A binder for this site on F0F1 ATP synthase subunit epsilon, from Hyphomicrobiales incertae sedis, has a mixed surface to cover. Hydrophobic side chains on the target's strands lie among acidic and basic ones, so burying the former risks stripping water from charges that then need a partner.

Target sequence: MASFPFELVSPERLVVSEEADEVTVPGIEGEFTVLAGHAPFITVLRPGIVTARSGSNARRYYVRGGFAEVNPTGLTILADLALPVEELNDARFATEIAAAEHAISLAHDDESRAKAQQQLAWIKDLQALVVPHHVHASH

Starting nanobody (VHH): QVQLQESGGGLVQAGGSLRLSCVASGRIDDSDYMVWFRQAPGKERKFVAAIRGTSTPYAESVKGRFTISRDNAKNTVHLQMNSLKPEDTAVYYCHSLNLLTGLRYWGKGTQVTVSS

Structure prediction before any mutation:
Amino acid sequence: MASFPFELVSPERLVVSEEADEVTVPGIEGEFTVLAGHAPFITVLRPGIVTARSGSNARRYYVRGGFAEVNPTGLTILADLALPVEELNDARFATEIAAAEHAISLAHDDESRAKAQQQLAWIKDLQALVVPHHVHASH
Amino acid sequence: QVQLQESGGGLVQAGGSLRLSCVASGRIDDSDYMVWFRQAPGKERKFVAAIRGTSTPYAESVKGRFTISRDNAKNTVHLQMNSLKPEDTAVYYCHSLNLLTGLRYWGKGTQVTVSS
Repeated sequence: MASFPFELVSPERLVVSEEADEVTVPGIEGEFTVLAGHAPFITVLRPGIVTARSGSNARRYYVRGGFAEVNPTGLTILADLALPVEELNDARFATEIAAAEHAISLAHDDESRAKAQQQLAWIKDLQALVVPHHVHASH
Repeated sequence: QVQLQESGGGLVQAGGSLRLSCVASGRIDDSDYMVWFRQAPGKERKFVAAIRGTSTPYAESVKGRFTISRDNAKNTVHLQMNSLKPEDTAVYYCHSLNLLTGLRYWGKGTQVTVSS
């Protein structure tokens, strides 16, 4: 399978720079997969998992915010937050959820509030998928 | 080495407009990303808009209200901000990312305050 350059960047660091065979990206309008020769494309990201495959290896990264661009030079993802899934834990998700809840409280109109509520829903869905530990007390 | 200087921030009423500028002291070209981020008090920096060549992605919260543009002759990137809302209140940072070297530069930021 042909490879292409892939970069994942956050405000503080270059998180990944490697050749990839396949990258799955959580676009705002839906998940999509990039292969070598993919048509030019740009999308804003939703909170989700980027999965990069190279040979038999797969690496997964949590991303929130930012955009993905495919062009002849490869795939670039610039994310507000990007970190390996292995670094996710209850404390990280608590911080993410608190920030999303705060954004809902600051919304000034129905459109802004609905968008903030959707962000919170996406983050909570990811928490259930990525961190199987549950904090709920049982009776 | 690139140095970035933001200007154009200030206090504006909701519904108003501001135009931010970011002047680079070093070479930037069409292959570099020039990016606006913003940071509200106590929060992480968040993507606002970027430009590279003809590509101009926007965060959903600003799409249709903000326009990024570049003047290569003056080594300057602009962010036109219309229909401003109180939630747009933040320090706005200019950022450059060179894809070939991985070098990244930040400006010092300019404050935007939108009153209701």

Residues are numbered sequentially along each chain, not by an antibody scheme. Every structure here is a model's prediction, and every reported effect is computed from it rather than measured. Each design adds mutations to the incumbent, the best nanobody so far, and is compared with it.

## Design 1: V35W

V35W is expected to make a weaker binder. Val35, in the nanobody's CDR1, only grazes the target's Leu78, and with tryptophan there the model cannot place the nanobody reliably. The large indole ring probably needs more room than this spot offers.

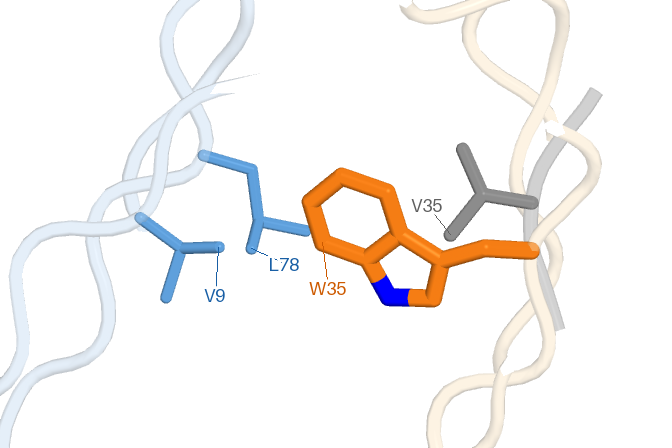
V35W near the target's Val9 and Leu78, with the old side chain gray, the new one orange and target residues blue. Here and below, any dashes link polar atoms that lie close in one sampled model; a bond that most other predictions lack is treated as absent in the text.

## Design 2: Y33N

With Y33N, predicted binding weakens. Tyr33 in CDR1 rests against the target's Phe67 and Thr76 and hydrogen-bonds to its Glu69. The variant has no dependable binding mode. Asparagine can form hydrogen bonds, but plausibly lacks the reach and ring surface to replace tyrosine.

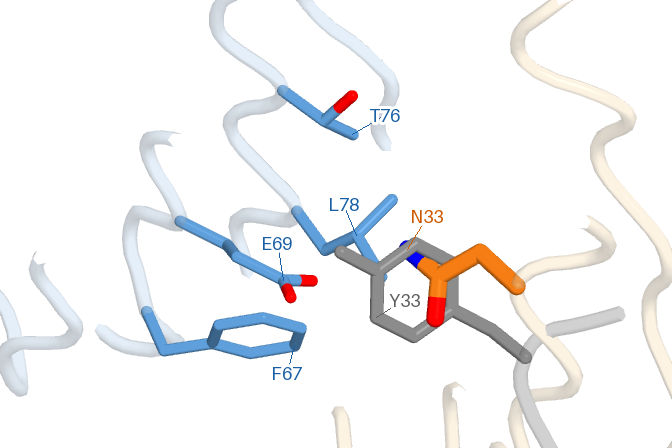
Y33N with the target's Phe67, Glu69, Thr76 and Leu78.

## Design 3: Y58V/R104Y

The pair Y58V/R104Y is also expected to bind more weakly. Tyr58 in CDR2 just brushes the target's Val44, while Arg104 in CDR3 lies along the target's Arg13 and hydrogen-bonds to the backbone of its Ser10, Glu12 and Arg13. The variant's placement is uncertain, and this design alone cannot separate the mutations.

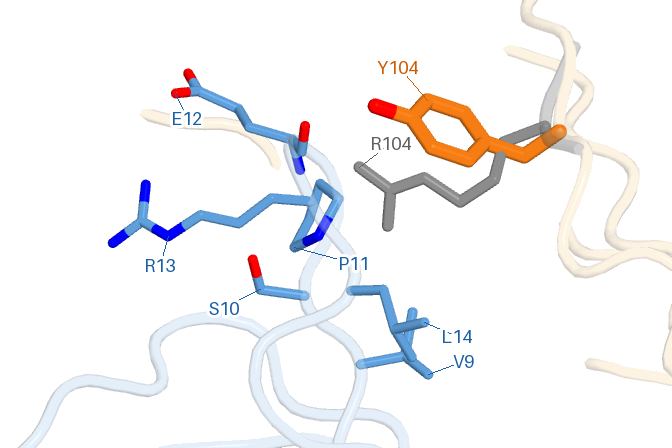
R104Y laid onto the earlier pose, beside target residues Val9 to Leu14.

## Design 4: R104Y

On its own, R104Y gives a weaker predicted binder, again without a trustworthy pose. It is therefore harmful even without Y58V. A rigid tyrosine ring may be unable to offer a hydrogen bond to the target's backbone as a flexible polar side chain can.

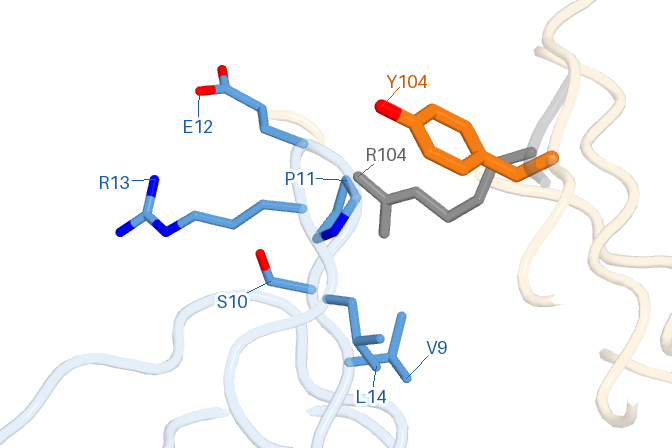
R104Y alone, overlaid on the earlier pose near the target's Ser10, Glu12 and Arg13.

## Design 5: Y33R

Weaker binding is the expectation for Y33R. Arginine could in principle pair with the target's Glu69, yet the model finds no convincing arrangement. Positive charge seems a poor substitute for the ring that Tyr33 sets against the target's Phe67.

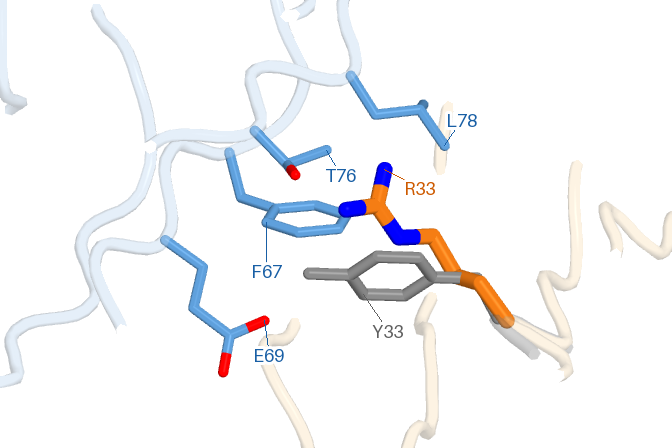
Y33R placed on the earlier pose, with the target's Phe67, Glu69 and Thr76.

## Design 6: S55Y/Y58F

S55Y/Y58F should be a weaker binder, according to the model. In CDR2, Ser55 hydrogen-bonds to the target's Glu69, and Tyr58 hardly reaches its Val44. The variant does not dock reliably. Tyrosine at 55 could push the hydroxyl too far out, though Y58F may share the blame. The starting design remains the incumbent.

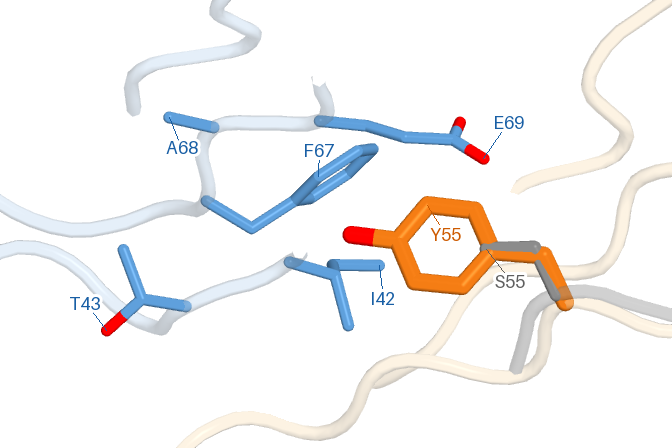
S55Y laid onto the earlier pose, near the target's Ile42, Phe67 and Glu69.

## Design 7: L100R

L100R is expected to be a much stronger binder. Neither leucine nor arginine at this CDR3 position keeps a lasting contact with the target, so the contacts do not explain the gain. An effect on the loop's shape or solvation is only a guess. This design becomes the incumbent.

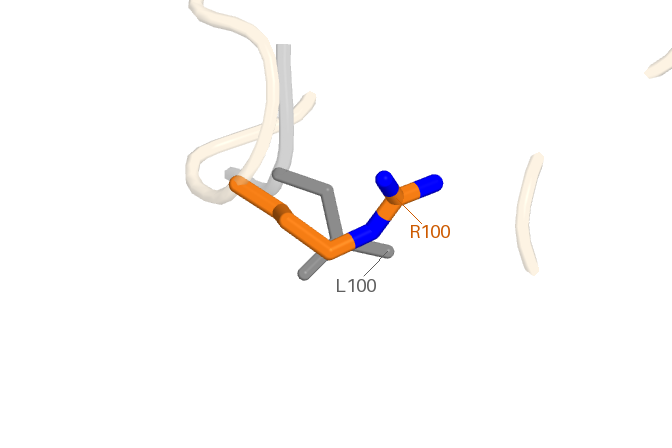
L100R, with no target residue close enough to be drawn.

## Design 8: Y33V/R52Q

Predicted binding falls sharply with Y33V/R52Q. Tyr33 holds the target's Phe67, Thr76 and Glu69, whereas Arg52 in CDR2, salt-bridged to Glu69 at the start, now only skims the target's Glu69, Asn71 and Thr73. No reliable complex emerges. Earlier results make losing the tyrosine a likely cause, but neither mutation is isolated.

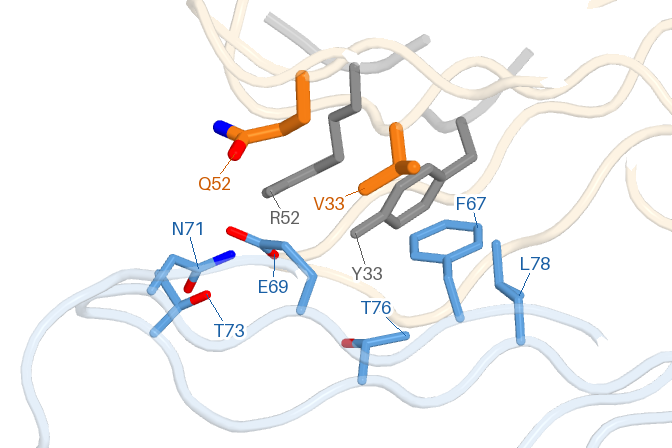
Y33V/R52Q with the target's Phe67, Glu69, Asn71, Thr73 and Thr76.

## Design 9: P57A/R104Q

The model expects a stronger binder from P57A/R104Q. In CDR2, Ala57 keeps proline's contacts with the target's Ile42 and Phe67. Arg104 in the incumbent leans on the target's Arg13 and bonds to the backbone of its Ser10, Pro11 and Arg13. Gln104 retains the Ser10 bond and settles against the target's Val9.

Glutamine may suit this spot by remaining a flexible donor while removing a positive charge beside the target's Arg13. The gain belongs to the pair, however, and both mutations join L100R in the incumbent.

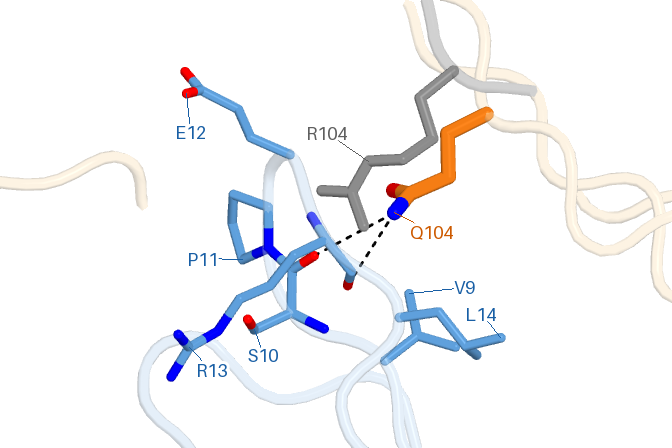
R104Q beside the target's Val9, Ser10, Pro11 and Arg13.

## Design 10: A50N

A50N is expected to bind far more weakly. The methyl group of Ala50, in CDR2, sits against the target's Phe67, and asparagine leaves the docking unresolved. A larger, polar group is probably hard to accommodate against that ring.

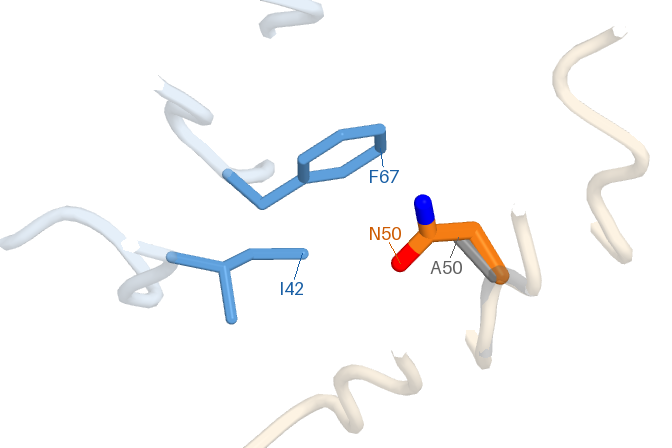
A50N overlaid on the earlier pose, with the target's Ile42 and Phe67.

## Design 11: L99Y

A much weaker binder is predicted for L99Y. Leu99 in CDR3 nestles against the target's Thr76, while the tyrosine variant cannot be positioned with confidence. A long, flat ring may fit poorly where a branched aliphatic side chain does well.

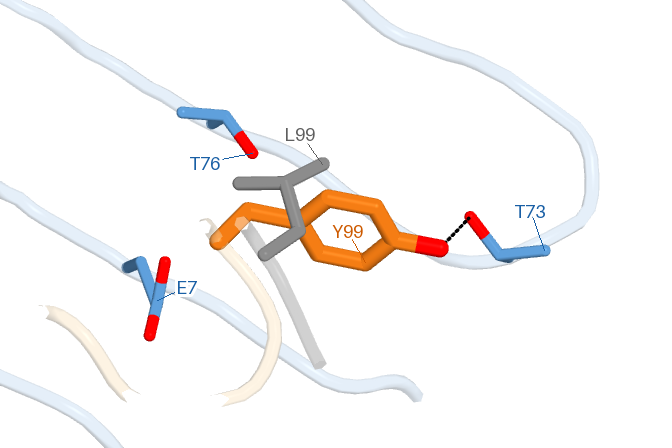
L99Y near the target's Glu7, Thr73 and Thr76.

## Design 12: Y33R/A57G

For Y33R/A57G, expected binding is far weaker. The mutations remove Tyr33, which contacts the target's Phe67, Glu69 and Thr76, and the Ala57 methyl, which meets its Ile42 and Phe67. The resulting pose is unreliable. Y33R was already unfavorable alone, so glycine's contribution is unknown.

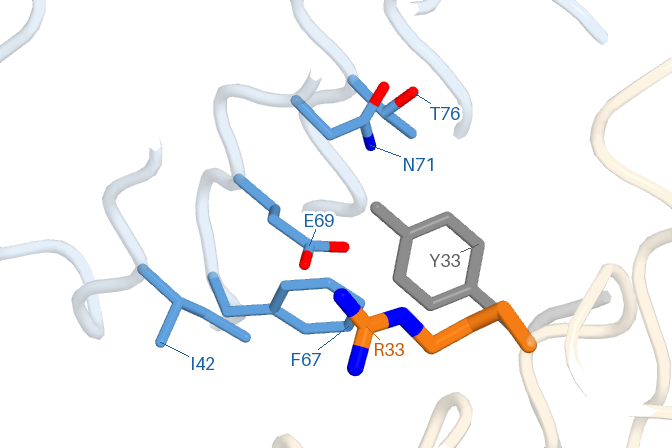
Y33R laid onto the earlier pose, among the target's Ile42, Phe67, Glu69, Asn71 and Thr76.

## Design 13: G102L

G102L makes for a much stronger binder in the prediction. Gly102 in CDR3 has no persistent contact, but leucine reaches the target's Glu7 and Leu14. Nearby, the nanobody's Leu99 moves from the target's Thr76 to its Asn71 and Thr73. Leucine at 102 probably buries additional nonpolar surface, including the hydrocarbon part of Glu7, and may also steady the loop. G102L is carried into the incumbent.

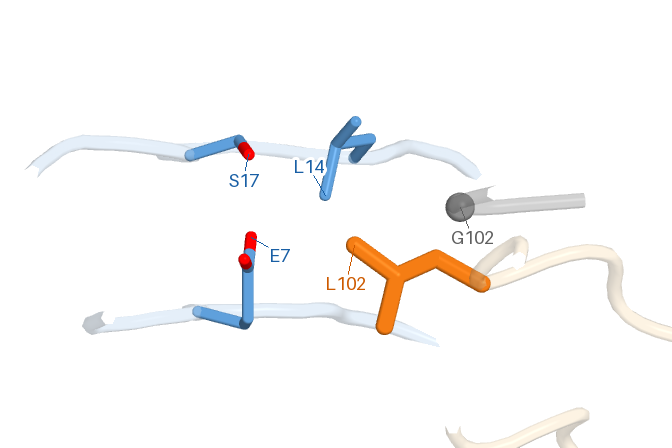
G102L with the target's Glu7, Leu14 and Ser17.

## Design 14: Y33F

Y33F is expected to yield a far weaker binder. In the incumbent, Tyr33 touches the target's Phe67, Glu69 and Thr76 and hydrogen-bonds to its Glu69 and Asn71. Phenylalanine stays against Phe67 and Glu69 but loses the Thr76 contact and the hydrogen bonds.

The nanobody's Ser55 also loses its bond to Glu69, its Leu99 slips back to Thr76, and its Arg52 comes to rest on Asn71. Since only a hydroxyl is removed, that group appears to organize the surrounding polar network.

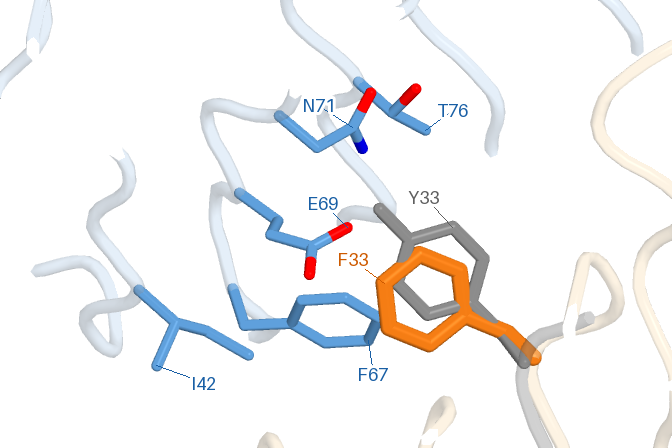
Y33F with the target's Phe67, Glu69, Asn71 and Thr76.

## Design 15: Y33L

The computed outcome for Y33L is much weaker binding. Of tyrosine's partners on the target, leucine keeps only Phe67. Again the nanobody's Ser55 releases the target's Glu69, and its Leu99 leaves the target's Asn71 and Thr73. A new salt bridge from the nanobody's Glu60 to the target's Lys115 does not compensate. Hydrophobic bulk alone seems insufficient at 33.

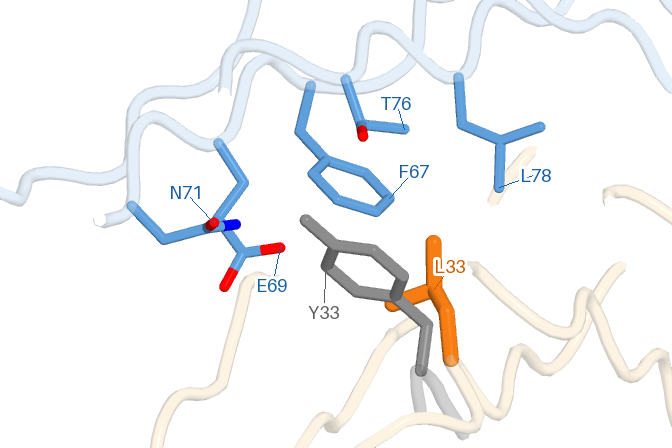
Y33L near the target's Phe67, Glu69, Asn71 and Thr76.

## Design 16: R52Q/L99A

Together, R52Q/L99A are expected to weaken binding greatly. Arg52 forms a salt bridge with the target's Glu69 in this incumbent, whereas neutral Gln52 scarcely meets Glu69 or Asn71. Ala99 gives up leucine's contacts with the target's Asn71 and Thr73.

Other nanobody residues suffer too: Tyr33 loses its bond to Asn71, Ser55 its bond to Glu69, and Leu102 its contact with the target's Leu14. These interactions seem interdependent, but the loss cannot be divided between the mutations.

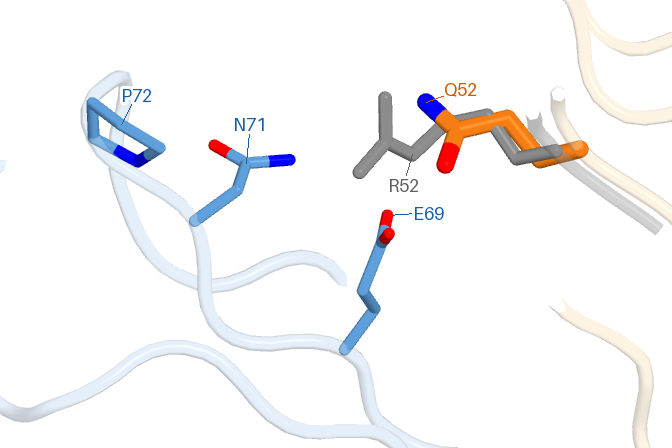
R52Q beside the target's Glu69, Asn71 and Pro72.

## Design 17: A50S

With A50S, the model anticipates a far weaker binder. Serine adds only a hydroxyl to the alanine that faces the target's Phe67, yet no credible pose results. Taken with A50N, this suggests a snug, nonpolar spot that tolerates polar additions poorly.

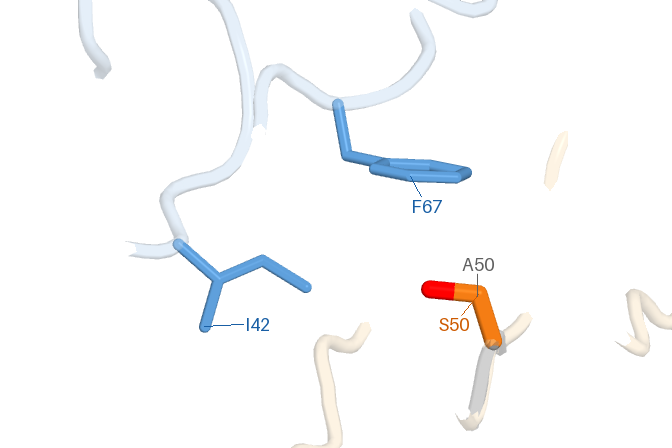
A50S placed on the earlier pose, with the target's Ile42 and Phe67.

## Design 18: V35T/Y58K

V35T/Y58K is expected to bind about as well as the incumbent. Thr35 lies against the target's Leu78, as Val35 now does, and Lys58, like tyrosine, only brushes its Val44. The nanobody's Leu97 gains a contact with the target's Val9. Threonine's valine-like shape and the marginal role of position 58 may explain the tolerance. Neither mutation is kept.

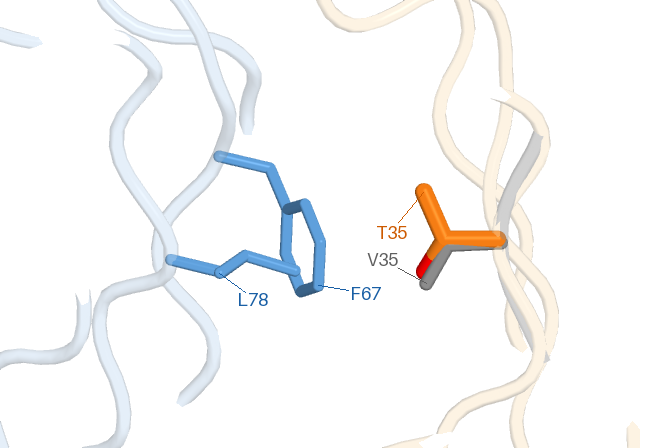
V35T with the target's Phe67 and Leu78.

## The resulting nanobody

The best overall is design 13, carrying P57A/L100R/G102L/R104Q. Its interface is modelled with confidence, and it is expected to be a much stronger binder than the starting nanobody.

Final sequence: QVQLQESGGGLVQAGGSLRLSCVASGRIDDSDYMVWFRQAPGKERKFVAAIRGTSTAYAESVKGRFTISRDNAKNTVHLQMNSLKPEDTAVYYCHSLNLRTLLQYWGKGTQVTVSS

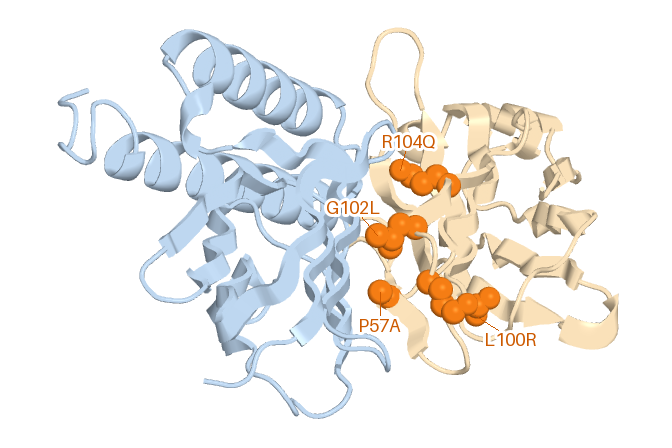
The whole final complex, with the target pale blue, the binder pale orange and side chains that differ from the start as orange spheres.

## What this target wants

The predictions favor a nanobody that covers the target's Phe67 while satisfying its Glu69. Tyrosine at binder position 33 does both, and even phenylalanine falls well short. Alanine at 50 supplies a small nonpolar contact. Arg52 and Ser55 complete the network around Glu69, although neither is mutated alone.

In CDR3, the predictions favor leucine at 99 against the target's Asn71 and Thr73, and leucine at 102 against its Glu7 and Leu14. Position 104 appears to need a flexible donor for the target's Ser10 backbone, with glutamine favored alongside Ala57. Arginine is preferred to leucine at 100, for reasons the contacts leave open.

The nanobody's framework also contributes, though it goes untested. Phe37 and Trp106 meet the target's Pro11, Phe47 covers its Val44, Gly66 and Phe67, and Glu44 and Lys85 form salt bridges with its Arg64 and Asp109, respectively.

The predictions argue against replacing Tyr33, adding polar groups at 50, or introducing bulky aromatics at 35, 99 or 104.